User: A tyrosine flanked by acidic residues marks one end of a largely hydrophobic site on a glutaredoxin-like protein from Trichosporonaceae. That protein is the target for a 63-residue minibinder.

Target sequence: MPPRVPISRLPRLTLFTGGPECGLCEVSRELRNADHANFQVALDYLDLVYETHPFDLELFNIRDPPKEADPMEANKWKRMYQYDIPVLHLEGKEVQRNKINTPELKKILEDWQAQRREEQQASK

Starting binder: SLNELYEMLGYFFLESMRYRSKYDAIGEGGPGAKKTKEYKYYEKEYKKYRKQYLAVKAAIAAQ

The two are predicted to dock like this:
Amino acid sequence: MPPRVPISRLPRLTLFTGGPECGLCEVSRELRNADHANFQVALDYLDLVYETHPFDLELFNIRDPPKEADPMEANKWKRMYQYDIPVLHLEGKEVQRNKINTPELKKILEDWQAQRREEQQASK
Amino acid sequence: SLNELYEMLGYFFLESMRYRSKYDAIGEGGPGAKKTKEYKYYEKEYKKYRKQYLAVKAAIAAQ
Repeated sequence: MPPRVPISRLPRLTLFTGGPECGLCEVSRELRNADHANFQVALDYLDLVYETHPFDLELFNIRDPPKEADPMEANKWKRMYQYDIPVLHLEGKEVQRNKINTPELKKILEDWQAQRREEQQASK
Repeated sequence: SLNELYEMLGYFFLESMRYRSKYDAIGEGGPGAKKTKEYKYYEKEYKKYRKQYLAVKAAIAAQ
């Protein structure tokens, strides 16, 4: 059920993953299997969080970045995160690394929503 | 292929979430907002992509 409190804009999460891996880069079955499993688990956790704490979601595959991504920025994320996926950003800022902690993420989202509401009221 | 299944998993997850976000935003307008054609359309699209997401998830598990 969506929350009863009005939300004028949903928080935007970016999930950095290593899968699905491009076919041409498939040199290790163990790495591919780990990336796929981590990706699926991350989606399961985000699914649970969304039930009570809605968000907008963007996926960023560090091994096969979106076509429109800046190549320099994509290469930066790959270098920075290749051993630490899954990684979550909230509004462009890293909030979790290596795993998704659902109680912590819910609190982070609650704090963001509260701060945004205060900022919107102060600006009126 | 398995890689293709995971590509589909991500796509259907994102599409389902996108449509859910759309009807959640409409639903914040109160109880009457949930009876609109726009809300019902987005809810229908969410359910379609959700079903496809779950089907792909089951196909991965059957590998």

How do they fit together?

Model: All structures and binding outcomes here come from computation, with nothing measured. The binder's first helix lies along the target from Pro20 and His36, past Leu43 and Leu57, to that tyrosine, Tyr50. Its second helix forms salt bridges with the target's Asp44 and Asp47. Each candidate is compared with the parent sequence, the best design up to that point.

User: In the binder's first helix, Glu7 rests against the target's Pro20, and Glu28 grazes its Ile7. What happens with serine in place of Glu7 and methionine in place of Glu28?

Model: Predicted binding is roughly unchanged, so the parent stays. Ser7 still meets Pro20, Met28 only brushes the target's Pro6, and the binder's Ser21 loses its hydrogen bond to Tyr50. Neither substitution seems to add a useful contact.

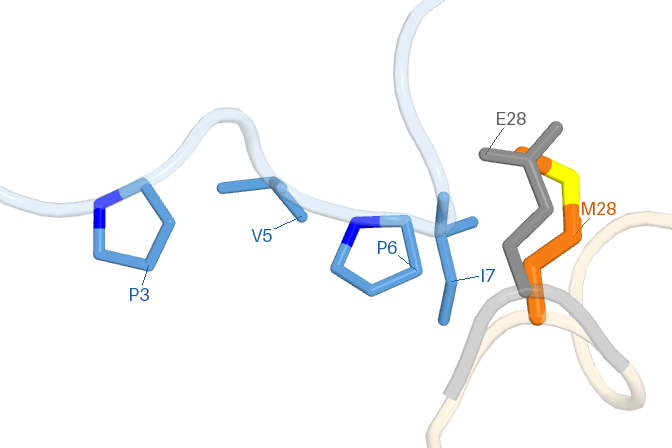
Methionine in place of Glu28 beside the target's Pro6 and Ile7, with the old side chain gray, the new one orange and target residues blue. Only one of the repeated predictions is pictured each time, with dashes for its possible hydrogen bonds; the description keeps to bonds found in a majority of the models.

User: The binder's Asp24 hardly reaches the target's Tyr50. Does glutamate in its place make a better binder?

Model: Yes, it is predicted to, and this becomes the parent sequence. Glu24 keeps the charge and still only grazes Tyr50, so the contacts don't explain the gain. Glutamate's greater preference for helices may contribute.

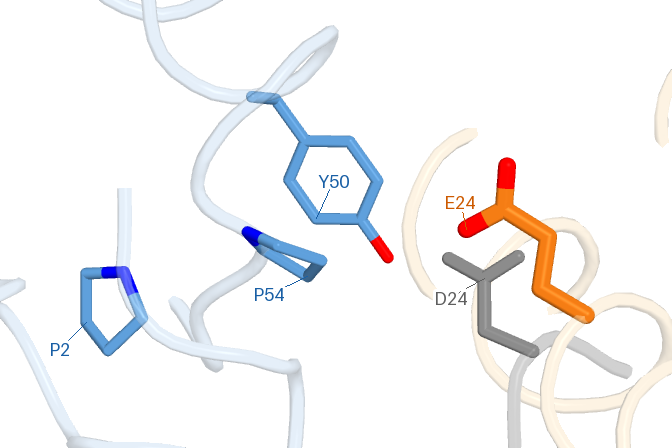
Glutamate in place of Asp24, with the target's Tyr50 and Pro54.

User: The binder's Phe13 sits against the target's Leu43, Asp47 and Leu57. With tyrosine in its place, is binding stronger or weaker?

Model: Weaker, in the prediction, so phenylalanine stays. Tyr13 keeps those neighbors and adds a hydrogen bond to the backbone of Asp47. However, the binder's Met17 loses the target's Phe55, and Ser21 loses its bond to Tyr50. Accommodating a hydroxyl in this hydrophobic spot probably disturbs the nearby packing.

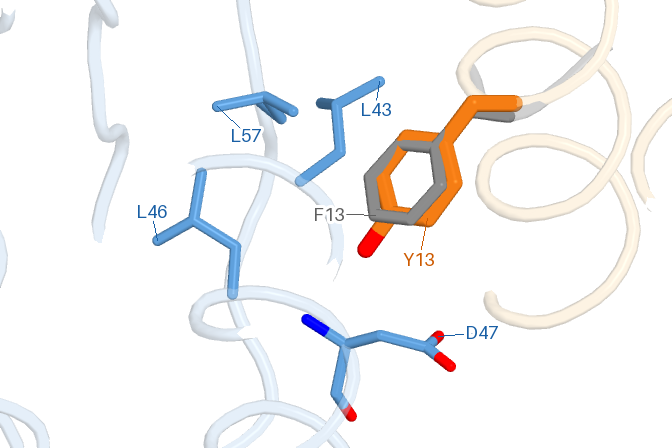
Tyrosine in place of Phe13, among the target's Leu43, Leu46, Asp47 and Leu57.

User: In this parent, the binder's Glu28 has no lasting contact with the target. Briefly, how does serine in its place change binding?

Model: It leaves modelled binding about as is, and isn't adopted. Ser28 makes no consistent contact either, so the position appears to lie outside the interface.

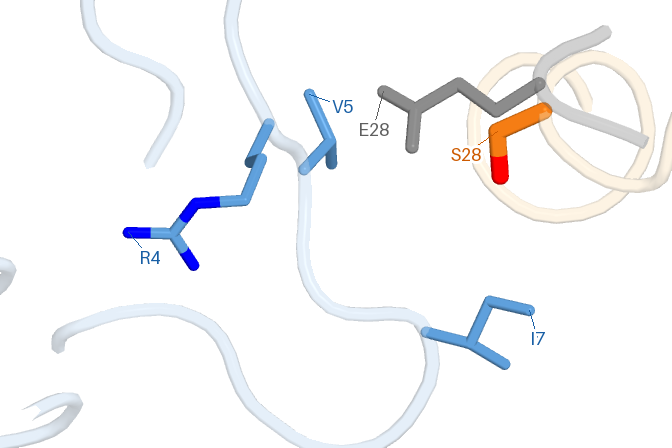
Serine in place of Glu28, with the target's Arg4, Val5 and Ile7.

User: Arg50, on the binder's second helix, forms a salt bridge with the target's Asp47. What happens if we go with leucine in its place?

Model: Predicted binding gets much weaker, so arginine stays. Leu50 finds no stable contact with the target. Being shorter and uncharged, it cannot pair with Asp47, which likely accounts for the loss.

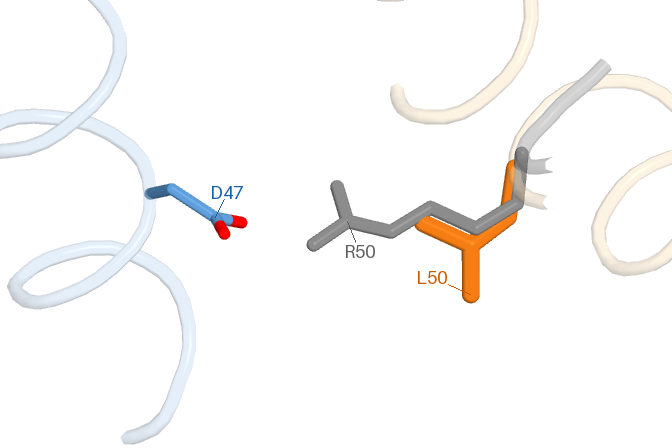
Leucine in place of the binder's Arg50, opposite the target's Asp47.

User: The binder's Leu9 lies against the target's Gln40 and Leu43, while Glu24 skims Tyr50. Is a candidate with lysine in place of Leu9 and aspartate in place of Glu24 a better binder?

Model: No, it is predicted to be far poorer, and is dropped. Lys9 hydrogen-bonds to Gln40 but gives up the packing, and Asp24 just brushes the target's Pro54. The binder shifts, losing its links from Asn3 to His36, Glu7 to Pro20 and Arg20 to Glu51. A charge beside Leu43 is plausibly costly, but the candidate also undoes the favorable Glu24, so lysine's share is uncertain.

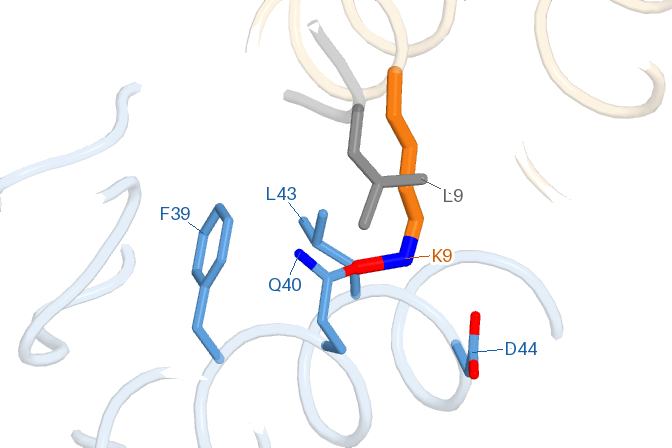
Lysine in place of Leu9, with the target's Phe39, Gln40, Leu43 and Asp44.

User: The binder's Tyr6 leans on the target's His36, and Leu14 on its Leu57 and Leu59. With phenylalanine in place of Tyr6 and methionine in place of Leu14, is binding stronger or weaker?

Model: Neither; it is computed to be about equal, and the parent stands. Phe6 meets His36 and Gln40, and Met14 covers both leucines. A hydrogen bond to Tyr50 passes from the binder's Ser21 to Glu24. Both substitutions seem to preserve the hydrophobic fit.

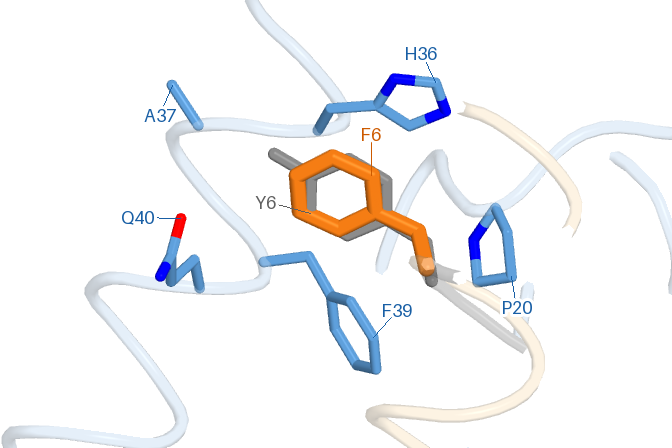
Phenylalanine in place of Tyr6, with the target's Pro20, His36, Phe39 and Gln40.

User: Tyr53, on the binder's second helix, only lightly touches the target's Leu43 and Asp44. How does valine in its place change binding?

Model: It sharply erodes predicted binding, so tyrosine stays. The binder takes a different pose, with Val53 just grazing Asp47. Such slight contacts don't explain so large a loss. Perhaps the ring braces the binder's helices, which small, branched valine would do poorly.

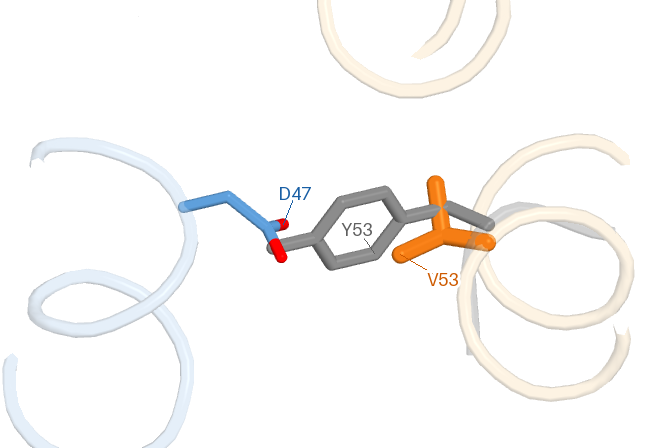
Valine in place of Tyr53 near the target's Asp47, with the old binder overlaid on the new pose.

User: The binder's Met17 nestles against the target's Tyr50 and Phe55. What happens with serine in its place?

Model: Modelled binding gets weaker, and methionine stays. Ser17 hydrogen-bonds to the backbone of Phe55 and Leu57. The binder shifts, bringing Phe13 against Tyr50 and Phe55 and Tyr6 against Gln40, but breaking the links from Asn3 to His36, Arg20 to Glu51 and Ser21 to Tyr50. Serine is probably too short to fill methionine's space.

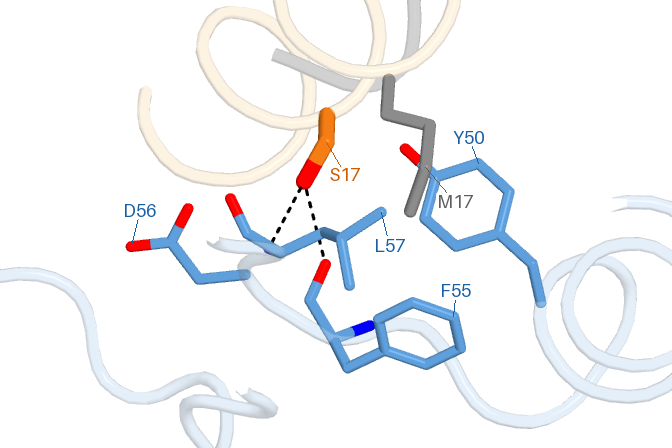
Serine in place of Met17, with the target's Tyr50, Phe55, Asp56 and Leu57.

User: The binder's Leu14 covers the target's Leu57 and Leu59, next to Met17 on Tyr50 and Phe55. Do isoleucine in place of Leu14 and valine in place of Met17 make a better binder?

Model: No, a poorer one by prediction, so neither is kept. Ile14 holds both leucines, while Val17 meets Tyr50 and Asp56 but misses Phe55. Despite some new contacts elsewhere, the binder's Arg20 loses Glu51 and Ser21 loses Tyr50. A need for length at position 17 would fit both valine and serine, though isoleucine may share the blame.

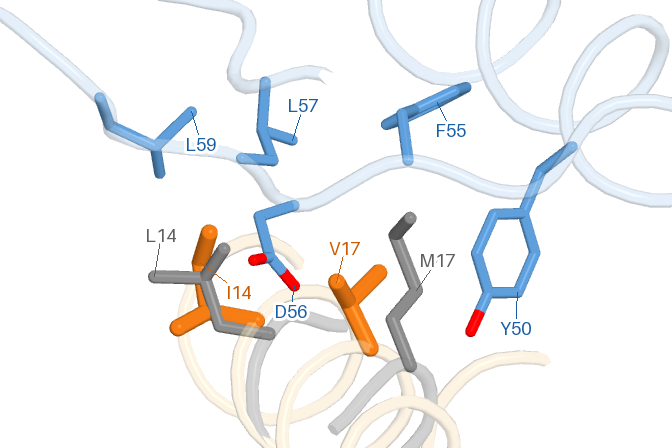
Valine in place of Met17 and isoleucine in place of Leu14, with the target's Tyr50, Phe55, Leu57 and Leu59.

User: The binder's Ser21 hydrogen-bonds to the target's Tyr50. Stronger or weaker with asparagine in its place?

Model: Stronger, as predicted binding goes, and this becomes the parent sequence. Asn21 hydrogen-bonds to Tyr50, Asp56 and the backbone of Phe55, and rests against the target's Leu10 and Tyr50. Its amide reaches farther and can both donate and accept hydrogen bonds, which likely suits this cluster of polar groups.

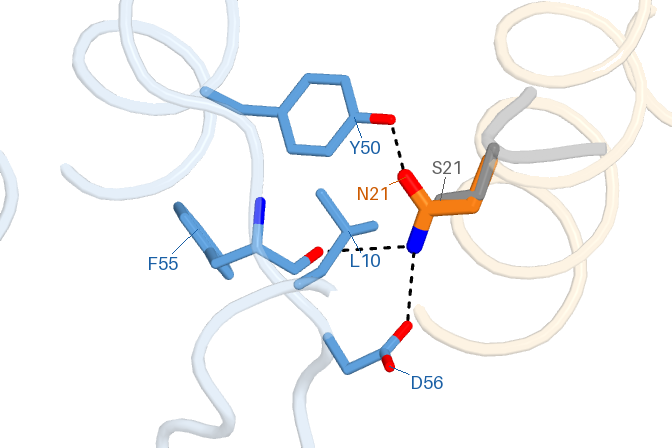
Asparagine in place of Ser21, among the target's Leu10, Tyr50, Phe55 and Asp56.

User: The binder's Leu9 now contacts the target's Phe39, Gln40 and Leu43. What does methionine in its place do to binding?

Model: It leaves computed binding much the same, so leucine remains. Met9 touches the same residues, suggesting that either hydrophobic side chain can serve.

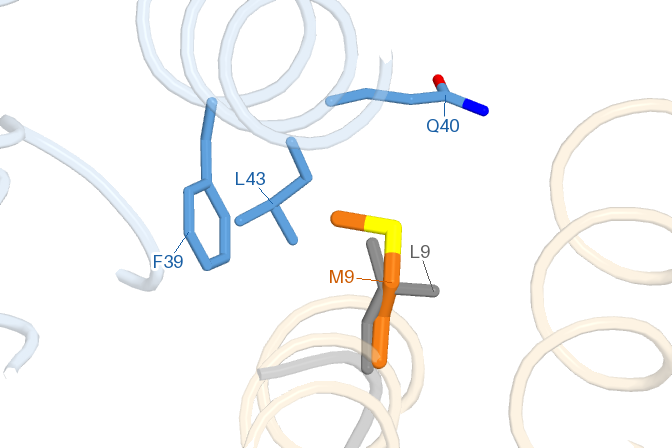
Methionine in place of Leu9, with the target's Phe39, Gln40 and Leu43.

User: Here the binder's Tyr6 rests on the target's His36 and hydrogen-bonds to Gln40. What happens with serine in its place?

Model: Little, in the prediction, and the parent is retained. Ser6 touches and hydrogen-bonds to His36, and the binder's Leu2 now settles against that histidine too. These contacts may make up for the missing ring.

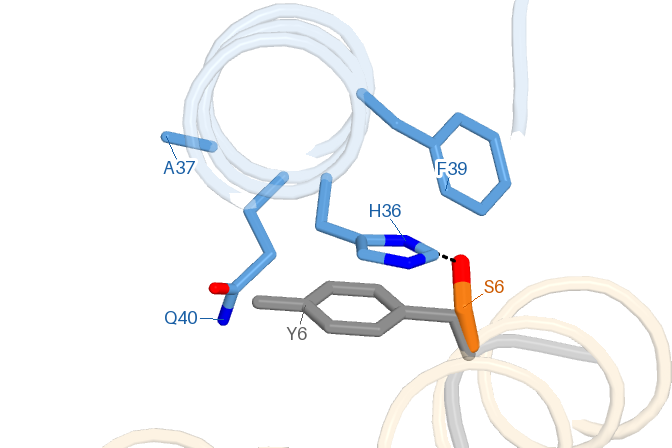
Serine in place of Tyr6, with the target's His36 and Gln40.

User: The binder's Leu2 only skims the target's Asn33 and His36. Does phenylalanine in its place make a better binder?

Model: No, they are predicted to be on par, so leucine stays. Phe2 skims the same residues, and is probably too peripheral to bury its ring.

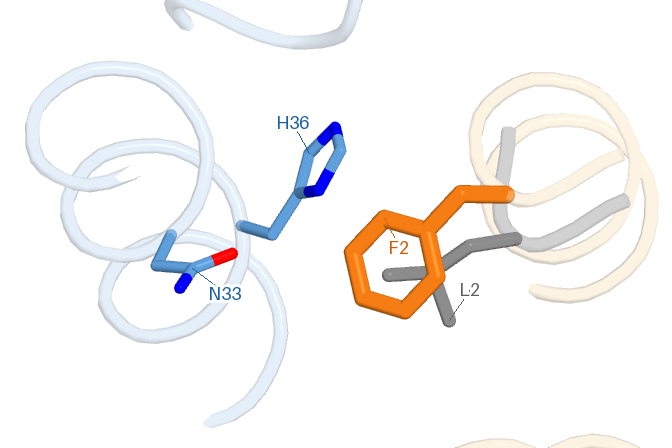
Phenylalanine in place of Leu2, near the target's Asn33 and His36.

User: The binder's Glu7 lies near a like charge, the target's Asp64, and its Lys57 forms a salt bridge with Asp44. With lysine in place of Glu7 and glutamine in place of Lys57, is binding stronger or weaker?

Model: Predicted binding is stronger, and both substitutions enter the parent sequence. Lys7 lies against Pro20, and Gln57 holds Asp44 through a hydrogen bond. The binder's Asn3 gains packing with His36 and a bond to the backbone of the target's Glu21, while Phe13 reaches Leu46. Relieving repulsion with Asp64 may help, although the earlier candidate with Ser7 also removed that charge without a gain. Neither substitution can be credited alone.

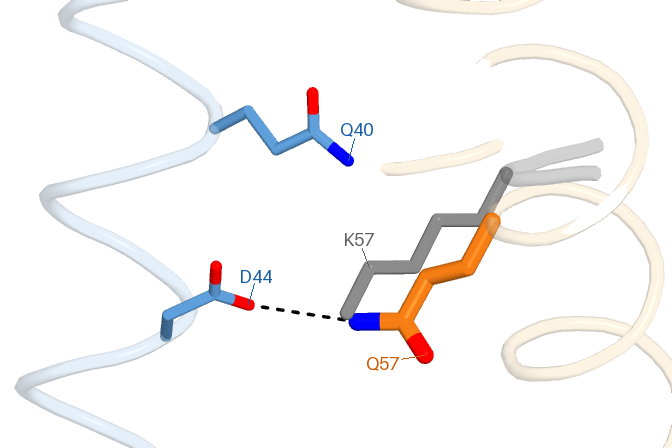
Glutamine in place of Lys57, with the target's Gln40 and Asp44.

User: The binder's Gly10 makes only faint contact with the target's Phe39, Leu43 and Leu59. How does proline in its place change binding?

Model: It erodes modelled binding, so glycine stays. Pro10 presses against Pro20 and Phe39, and Lys7 reaches Glu21, but the binder's Asn3 loses its hold on both Glu21 and His36. Proline lacks the backbone hydrogen a helix needs, so it may distort this end of the binder.

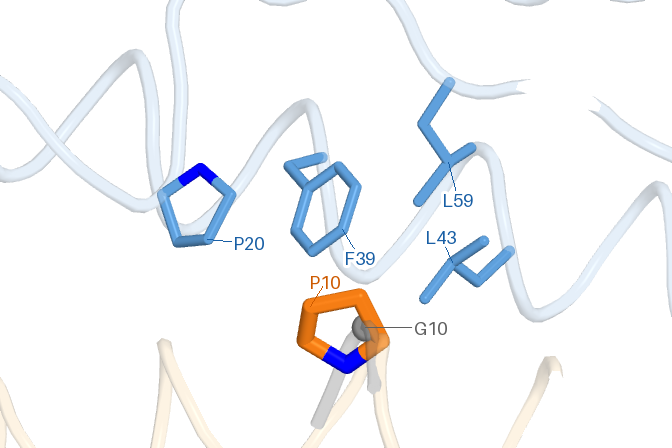
Proline in place of Gly10, with the target's Pro20, Phe39, Leu43 and Leu59.

User: Which design comes out best overall?

Model: The one carrying Lys7, Asn21, Glu24 and Gln57. It is predicted to bind far better than the starting design, with a confidently modelled interface.

Final binder: SLNELYKMLGYFFLESMRYRNKYEAIGEGGPGAKKTKEYKYYEKEYKKYRKQYLAVQAAIAAQ

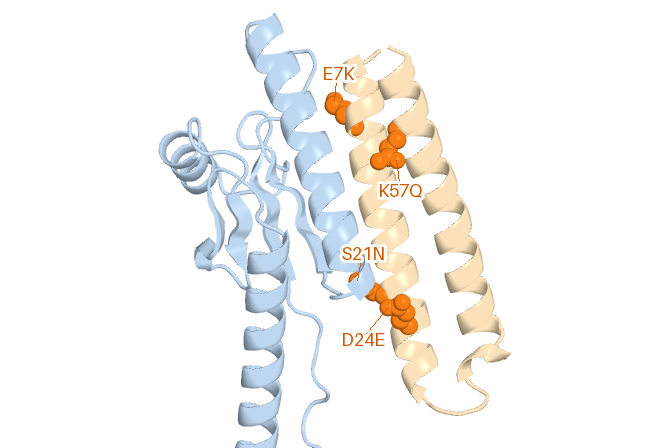
The whole final complex, with the target pale blue, the binder pale orange and side chains that differ from the start as orange spheres.

User: What does this target want from a binder?

Model: The predictions favor a hydrophobic stripe on the binder's first helix: leucine or methionine at positions 9 and 14, facing the target's Leu43, Leu57 and Leu59, Phe13 between them, and a long Met17 against Tyr50 and Phe55.

Around it they favor polar partners: the binder's Asn21 for the target's Tyr50 and Asp56, Arg50 for Asp47, Arg20 for Glu51, and Asn3 for His36 and Glu21. They also favor Tyr53, Glu24, and Lys7 together with Gln57. Binder positions 2, 6 and 28 look tolerant.

The changes to avoid, by these predictions, are a hydroxyl on Phe13, a short side chain at 17, proline at 10, leucine at 50, valine at 53 and probably a charge at 9.